The target, an RNA methyltransferase from Glomeromycetes (the chain shown may be one domain of it), offers this binder a surface that is partly greasy and partly charged. One half is a strand lined with isoleucine and leucine, flanked by loops that add valines and a proline. The other half joins a helix to a second strand, and here arginines and glutamines sit among the hydrophobic side chains.

Target sequence: MQEQHLKKRKQNQDFKNIKKIKEEEIEQKFPLRASNLLGRIYSVSVALPGSIIENAQSAELKTYLAGQLARAFSIYKVDEIVIFNESGIPHNNKLENNNNINKKKNNNNGGIIKRKGGNNISSDSNVFLARILQYLETPQYLRKELFPVHQDLKYAGLLNPLDCPHHVRQDEKSRFREGVVTGKQLKNGEKGSLVDAGLTKNVIIEQSLKVGIRLTLDMGNYEIDGRYIKAEVVSPKIPKQNGLYWGYQIRIADSLSKVFTESPYPDGYDVTIGTSERGNIVDDAIDELPEFRHLLIVFGGLGGLEAAIDTDQDLKCNGEEADALFDLWINTCPNQGSRTIRTEEAVLITMATLRTAIDKKGCRE

The binder is a minibinder, a small bundle of helices.

Starting design: MSDDELYVGILQLVGFFMEYGIYKYIDKIEEKMKSEKNSELLEIYKKLVEIYGKEELKKLLKKELRNNIFRDIYDEEYD

Its helix 1 covers the greasy half: Y7, V8, L11 and M18 lie against target residues from Q207 to L215 and from V233 to P236, while D4 hydrogen-bonds to the backbone of S235. Helices 4 and 5 cover the other half, where F70 and Y74 meet target residues V127, A130, Q134 and I252, and D75 forms a salt bridge with R131. Structures and outcomes alike are computed, by a model that scores predicted interfaces, and nothing here is measured. Each round tests swaps on the incumbent, the best design so far.

## Round 1: E56A+F70L+Y74R

Problem: What if three contact residues change at once? In the starting design, E56 on helix 4 rests on target P266. On helix 5, F70 touches A130, Q134 and I252, and Y74 touches V127 and I252. The swaps trim E56 to alanine, trade one ring for leucine and replace the other with a charged arginine.

Solution: The modelled interface deteriorates sharply, and the incumbent stays. The model no longer settles on a placement for the binder, so there are no new contacts to read. Losing two aromatic rings from a partly greasy patch may contribute, but the three swaps can't be separated.

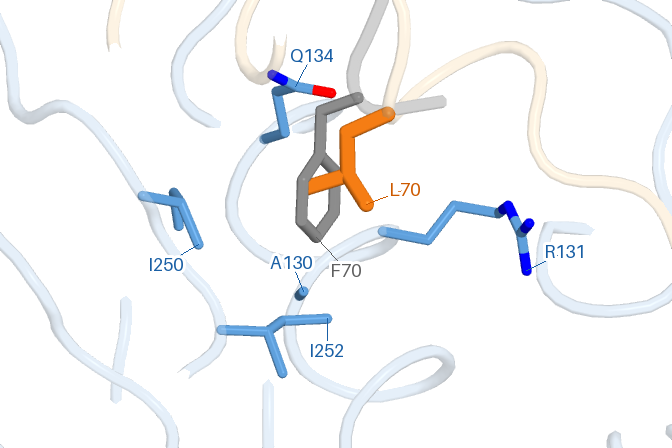
Close-up of F70L, old side chain gray and new one orange, with target residues A130, R131, Q134, I250 and I252 in blue. Dashes in these pictures mark polar contacts in a single prediction; some don't hold up in repeat predictions, and the text doesn't count them.

## Round 2: K24S+D72P+E76P

Problem: Can residues that touch nothing still matter? K24 sits in a loop, D72 on helix 5 and E76 in the tail, all without a steady target contact. Two of the three swaps bring in proline.

Solution: They seem to, since the modelled interface deteriorates and the swaps are dropped. The new residues touch nothing either, but the binder shifts: L11 loses L215, R66 loses its backbone hydrogen bond to Q134, and Y74 loses I252. Proline fits poorly inside a helix, so P72 may disturb helix 5, though the round doesn't isolate it.

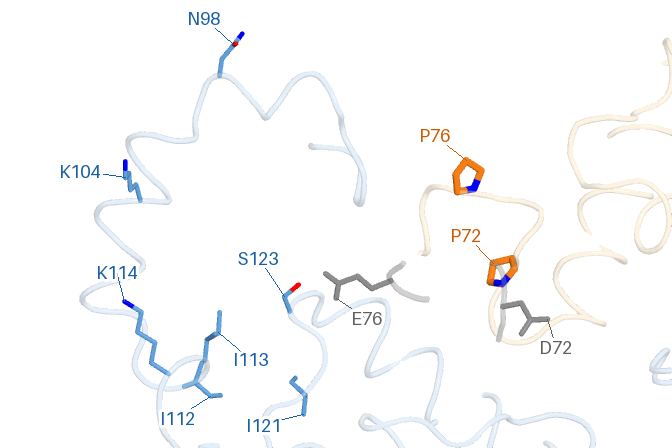
Close-up of D72P and E76P, with target residues N98, K104, I112, I113, K114, I121 and S123.

## Round 3: Y7F+L11V+R66E

Problem: How much do small trims on helix 1 cost, with a charge reversal on helix 4 alongside? Y7 touches L215 and the stretch from V233 to P236, and its side chain hydrogen-bonds to the backbone of T216. L11 touches L209, I213 and L215. R66 lies on R251, and its own backbone hydrogen-bonds to Q134.

Solution: The modelled interface deteriorates, and the incumbent holds. F7 has no hydroxyl, so the bond to T216 goes, and contact with L215 goes too. The shorter V11 also misses L215, and E66 only grazes Q134 and R251. K63 picks up a hydrogen bond to Q249, evidently too little to compensate.

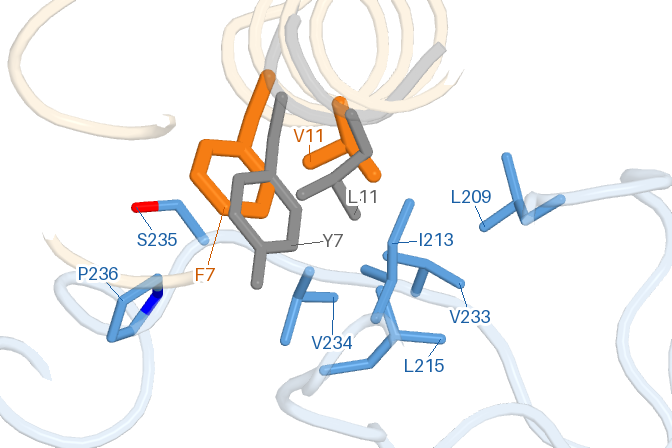
Close-up of Y7F and L11V, with target residues L209, I213, L215, V233, V234, S235 and P236.

## Round 4: L11I+K24T+E77Q

Problem: Does the shape of a greasy side chain matter if its size stays the same? Isoleucine replaces L11, which touches L209, I213 and L215. K24 and E77, both in loops without steady contacts, become threonine and glutamine.

Solution: Again the modelled interface deteriorates, and none of the swaps is kept. I11 holds L209 and I213 but loses L215. The pose moves as well, costing D4 its bond to S235 and K63 its contact with Q249. Isoleucine branches closer to the backbone than leucine does, which may explain the lost reach, but the loop swaps came along too.

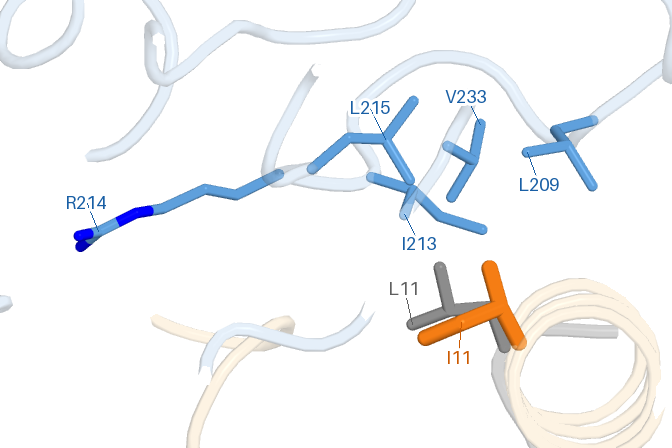
Close-up of L11I, with target residues L209, I213, R214, L215 and V233.

## Round 5: D72N+I73V

Problem: What do two mild swaps on helix 5 do? Neither D72 nor I73 has a steady target contact. One swap removes a charge, the other a single methylene.

Solution: The modelled interface deteriorates, so both are set aside. N72 and V73 remain without contacts, yet the pose shifts, with L11 losing L215 while K63 gains a hydrogen bond to Q249. The contacts show what moved, not why.

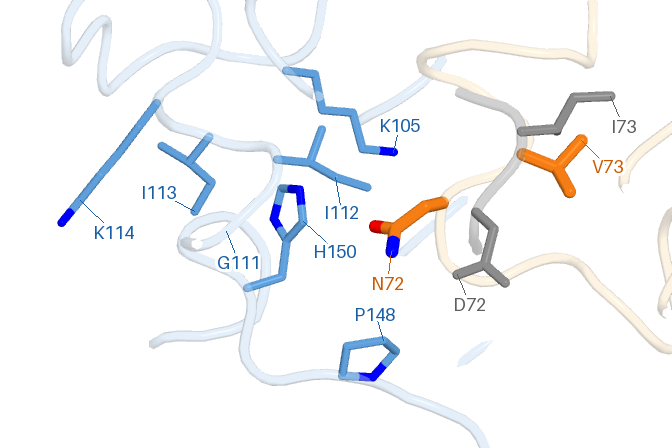
Close-up of D72N and I73V, with target residues K105, G111, I112, I113, K114, P148 and H150.

## Round 6: V8N+D72E+E77S

Problem: Will the greasy half accept a polar side chain? V8 on helix 1 touches Q207 and V233, and asparagine takes its place. D72 and E77, which have no steady contacts, become glutamate and serine.

Solution: The modelled interface deteriorates heavily, and the incumbent is unchanged. The model finds no placement it trusts. A polar amide is a poor partner for V233, which makes V8N a plausible cause, though not a proven one in a set of three.

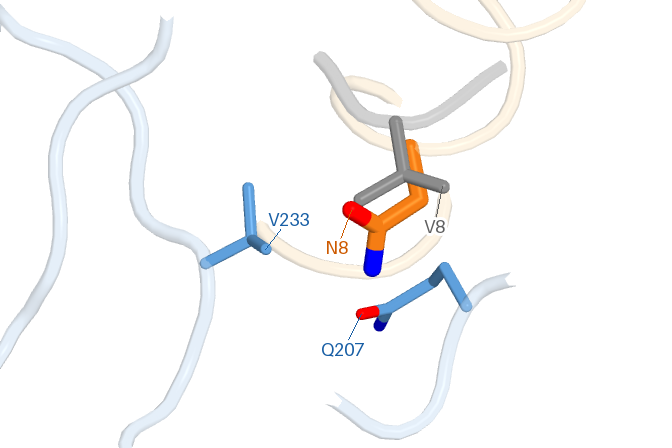
Close-up of V8N, with target residues Q207 and V233.

## Round 7: G21A+E77A

Problem: Are two loop positions free to become alanine? Neither G21 nor E77 has a steady target contact.

Solution: Not together, it appears: the modelled interface deteriorates and both swaps are left behind. The alanines touch nothing and the pose shifts. Glycine allows backbone shapes that alanine doesn't, so G21 may be needed for its turn, but the contacts can't confirm it.

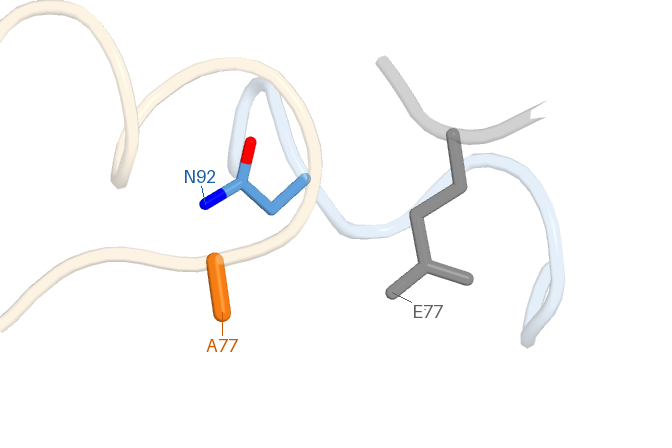
Close-up of E77A, the old binder laid onto the new pose, with target residue N92.

## Round 8: F70S+Y78E

Problem: What becomes of the helix 5 patch if F70, which touches A130, Q134 and I252, shrinks to a small polar serine? Y78, in the tail without steady contacts, turns into glutamate.

Solution: The modelled interface holds level, and with no gain the incumbent stays. S70 keeps Q134 and meets F147 but loses A130 and I252, while E78 touches nothing. The pose shifts, and the contacts don't explain why the loss of a ring costs so little here.

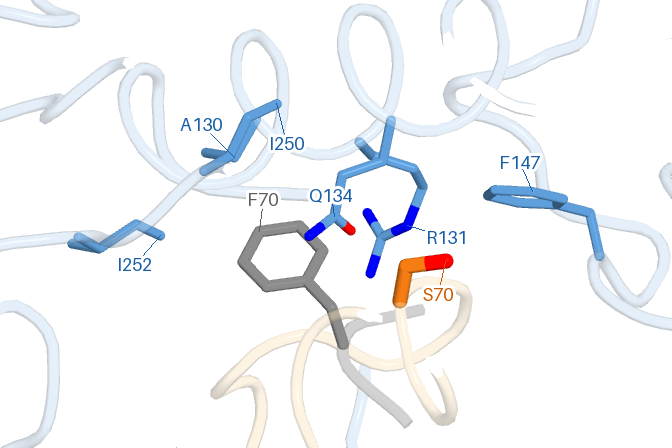
Close-up of F70S, with target residues A130, R131, Q134, F147, I250 and I252.

## Round 9: Y20W+F70M

Problem: Could a long, flexible, greasy side chain stand in for the ring of F70, with its contacts to A130, Q134 and I252? M70 is tried together with Y20W, at a helix 1 position that has no steady contact.

Solution: The modelled interface deteriorates by a wide margin, and both swaps are discarded. No trustworthy placement emerges. Since serine at 70 came out level in its own pairing, loss of the ring alone is not a safe explanation, and the bulkier W20 may share the blame.

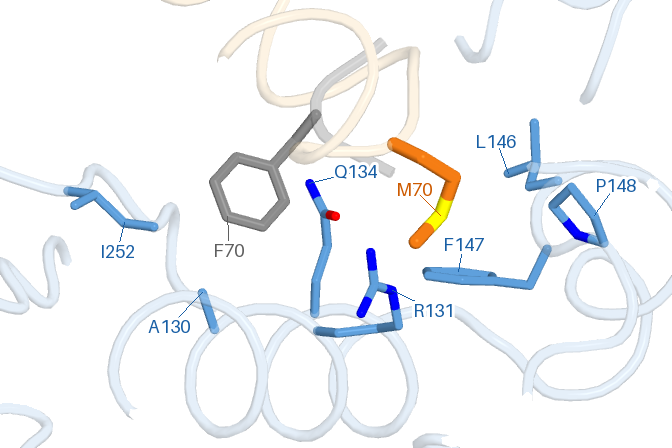
Close-up of F70M, with target residues A130, R131, Q134, L146, F147, P148 and I252.

## Round 10: L11Q

Problem: What does L11 contribute by itself? It touches L209, I213 and L215, and here glutamine, similar in length but polar, is the only swap.

Solution: The modelled interface deteriorates, and leucine stays. The model can't place the binder with confidence. With a single swap the cause is clear, and the likely reason is that a polar amide suits three greasy neighbors badly.

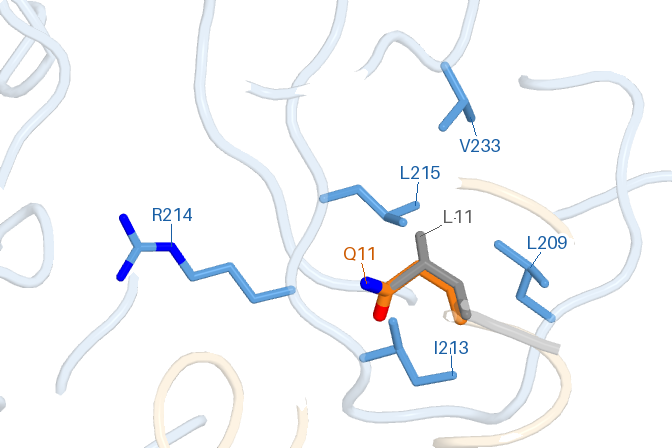
Close-up of L11Q, with target residues L209, I213, R214, L215 and V233.

## Round 11: K32Q+Y78E

Problem: Do two positions away from the interface tolerate a change of charge? K32 on helix 2 and Y78 in the tail both lack steady target contacts.

Solution: The modelled interface is essentially unchanged, so the incumbent is kept. Neither new residue finds a partner, and although the pose shifts, the net effect is nil. That fits positions with little direct part in binding.

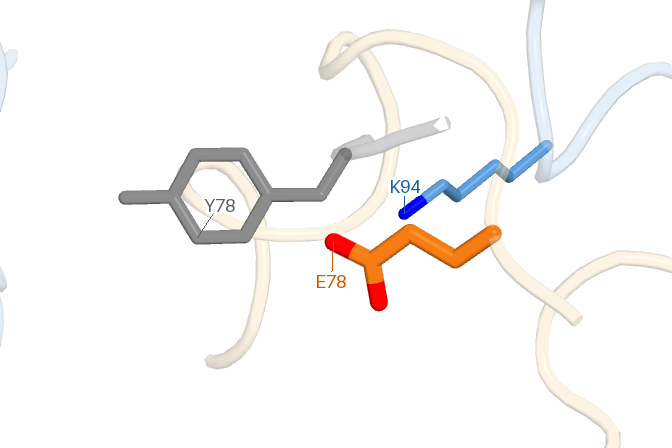
Close-up of Y78E, the old binder laid onto the new pose, with target residue K94.

## Round 12: R66S

Problem: R66 lies on target R251, one positive charge near another, while its backbone hydrogen-bonds to Q134. What if serine replaces it, alone?

Solution: The modelled interface improves, and R66S is carried forward. S66 keeps the backbone bond to Q134, and its side chain adds one to the backbone of I250. After a shift in pose, K59 bonds to the backbone of T261 and K63 to Q249. Relief from the R251 charge, plus the new bond, is a reasonable explanation.

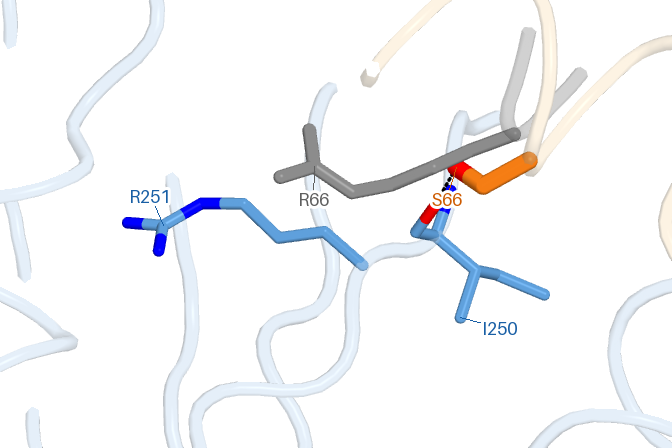
Close-up of R66S, with target residues I250 and R251.

## Round 13: K59V+N68S

Problem: In the new incumbent, K59 hydrogen-bonds to the backbone of T261, and N68 touches I213 and R214 while bonding to the backbone of R214. What follows if valine replaces the first and serine the second?

Solution: The modelled interface improves again, and both swaps are kept. V59 gives up its bond but lies against E262 and P264, and S68 retains the bond to R214. Elsewhere V14 reaches I213 and N67 bonds to Q134 and Q249, while K63 loses its bond to Q249. Valine's greasy contact with P264 may help, but the two swaps share the credit.

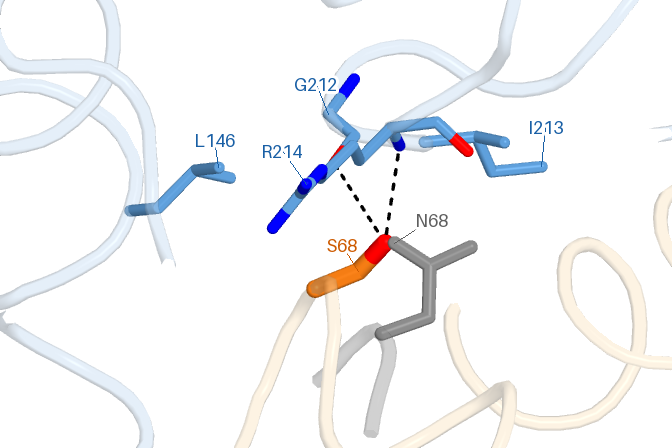
Close-up of N68S, with target residues L146, G212, I213 and R214.

## Round 14: D4N

Problem: D4 touches V234 and hydrogen-bonds to the backbone of S235. Does its negative charge matter, or would the neutral asparagine do?

Solution: The modelled interface stays level, and the incumbent keeps D4. N4 makes the same two contacts. Hydrogen bonding, which both side chains can do, seems to count for more here than charge.

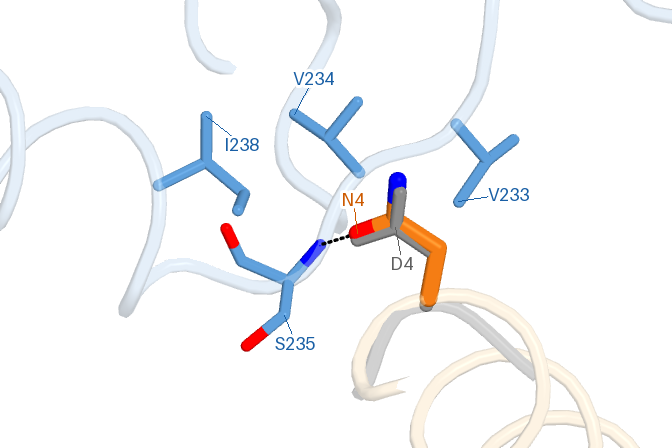
Close-up of D4N, with target residues V233, V234, S235 and I238.

## Round 15: D4N+N67R+R71D

Problem: D4N returns, now with two charge swaps. N67 hydrogen-bonds to Q134 and Q249, and R71 rests on P148. What do an arginine at 67 and an aspartate at 71 find?

Solution: The modelled interface improves, and all three swaps join the incumbent. R67 forms a salt bridge with E178, though it also sits close to the like-charged R214, and D71 forms one with R131. N4 keeps its contacts. F70 gains F147 and E56 gains P264, while K63 loses P264. Because D4N alone came out level, the new salt bridges are the likelier source, but their shares can't be split.

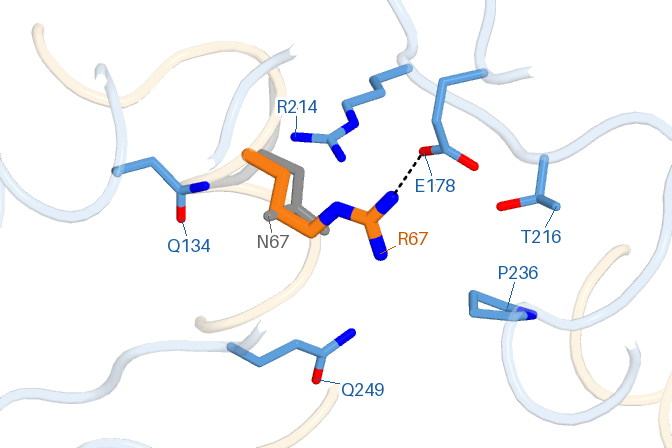
Close-up of N67R, with target residues Q134, E178, R214, T216, P236 and Q249.

## Round 16: E55K

Problem: Can a position with no steady contact be put to work? E55 on helix 4 becomes lysine, reversing its charge.

Solution: The modelled interface neither gains nor loses appreciably, and E55 remains. K55 only brushes T261, too faint a touch to expect much from.

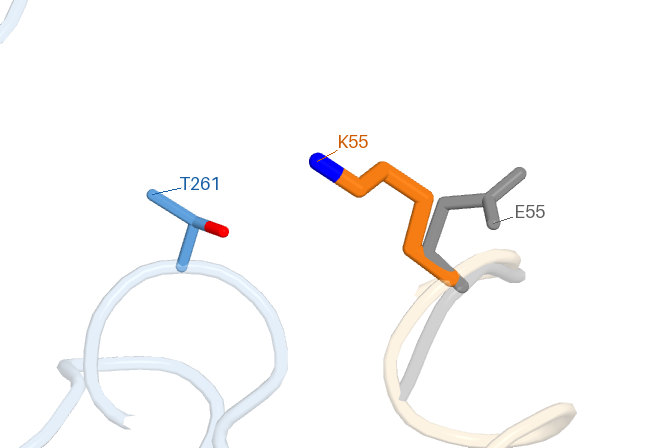
Close-up of E55K, with target residue T261.

## The final design

The overall best is the design from round 15, carrying D4N, K59V, R66S, N67R, N68S and R71D. Its modelled interface is far better than the starting one, and the model is confident in its placement. Whether it binds in reality is unknown.

Final design: MSDNELYVGILQLVGFFMEYGIYKYIDKIEEKMKSEKNSELLEIYKKLVEIYGKEELKVLLKKELSRSIFDDIYDEEYD

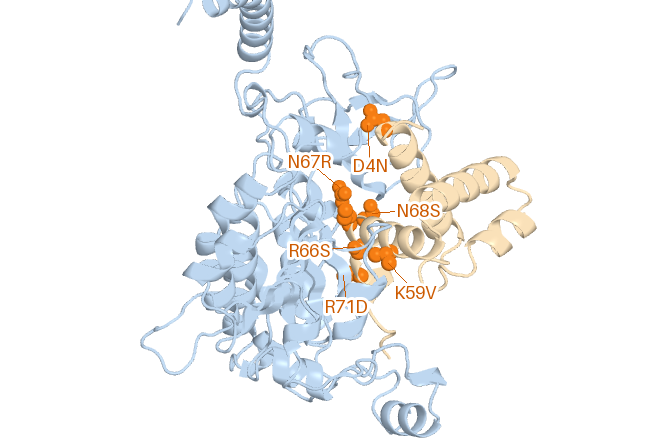
The whole final complex, target pale blue and binder pale orange, with the side chains that differ from the start as orange spheres.

## What this target wants from a binder

On the greasy half, the predictions favor a hydrophobic helix 1. Position 11 wants leucine: glutamine alone does worse, and valine and isoleucine both lose L215 in rounds that fail, though with other swaps present. V8 probably wants to stay greasy, and Y7 to keep its hydroxyl, but each was tested only in company. Position 4 needs a hydrogen-bonding side chain, and aspartate and asparagine serve equally.

On the other half, the predictions favor matching charge and trimming bulk. A negative residue at 71 and D75 can both pair with R131, and a positive one at 67 can pair with E178. Small serine suits 66, beside R251, and serine also works at 68, while valine at 59 suits P264; these last two arrived together. F70 makes broad contacts in the final design, yet its swaps give mixed results, so no firm rule follows.

What should be avoided? Polar side chains facing the leucines and valines, and arginine at 66 beside R251. Caution also applies away from the interface: every round that changes D72 or E77 deteriorates, always with other swaps involved, whereas K32Q and Y78E together cost nothing.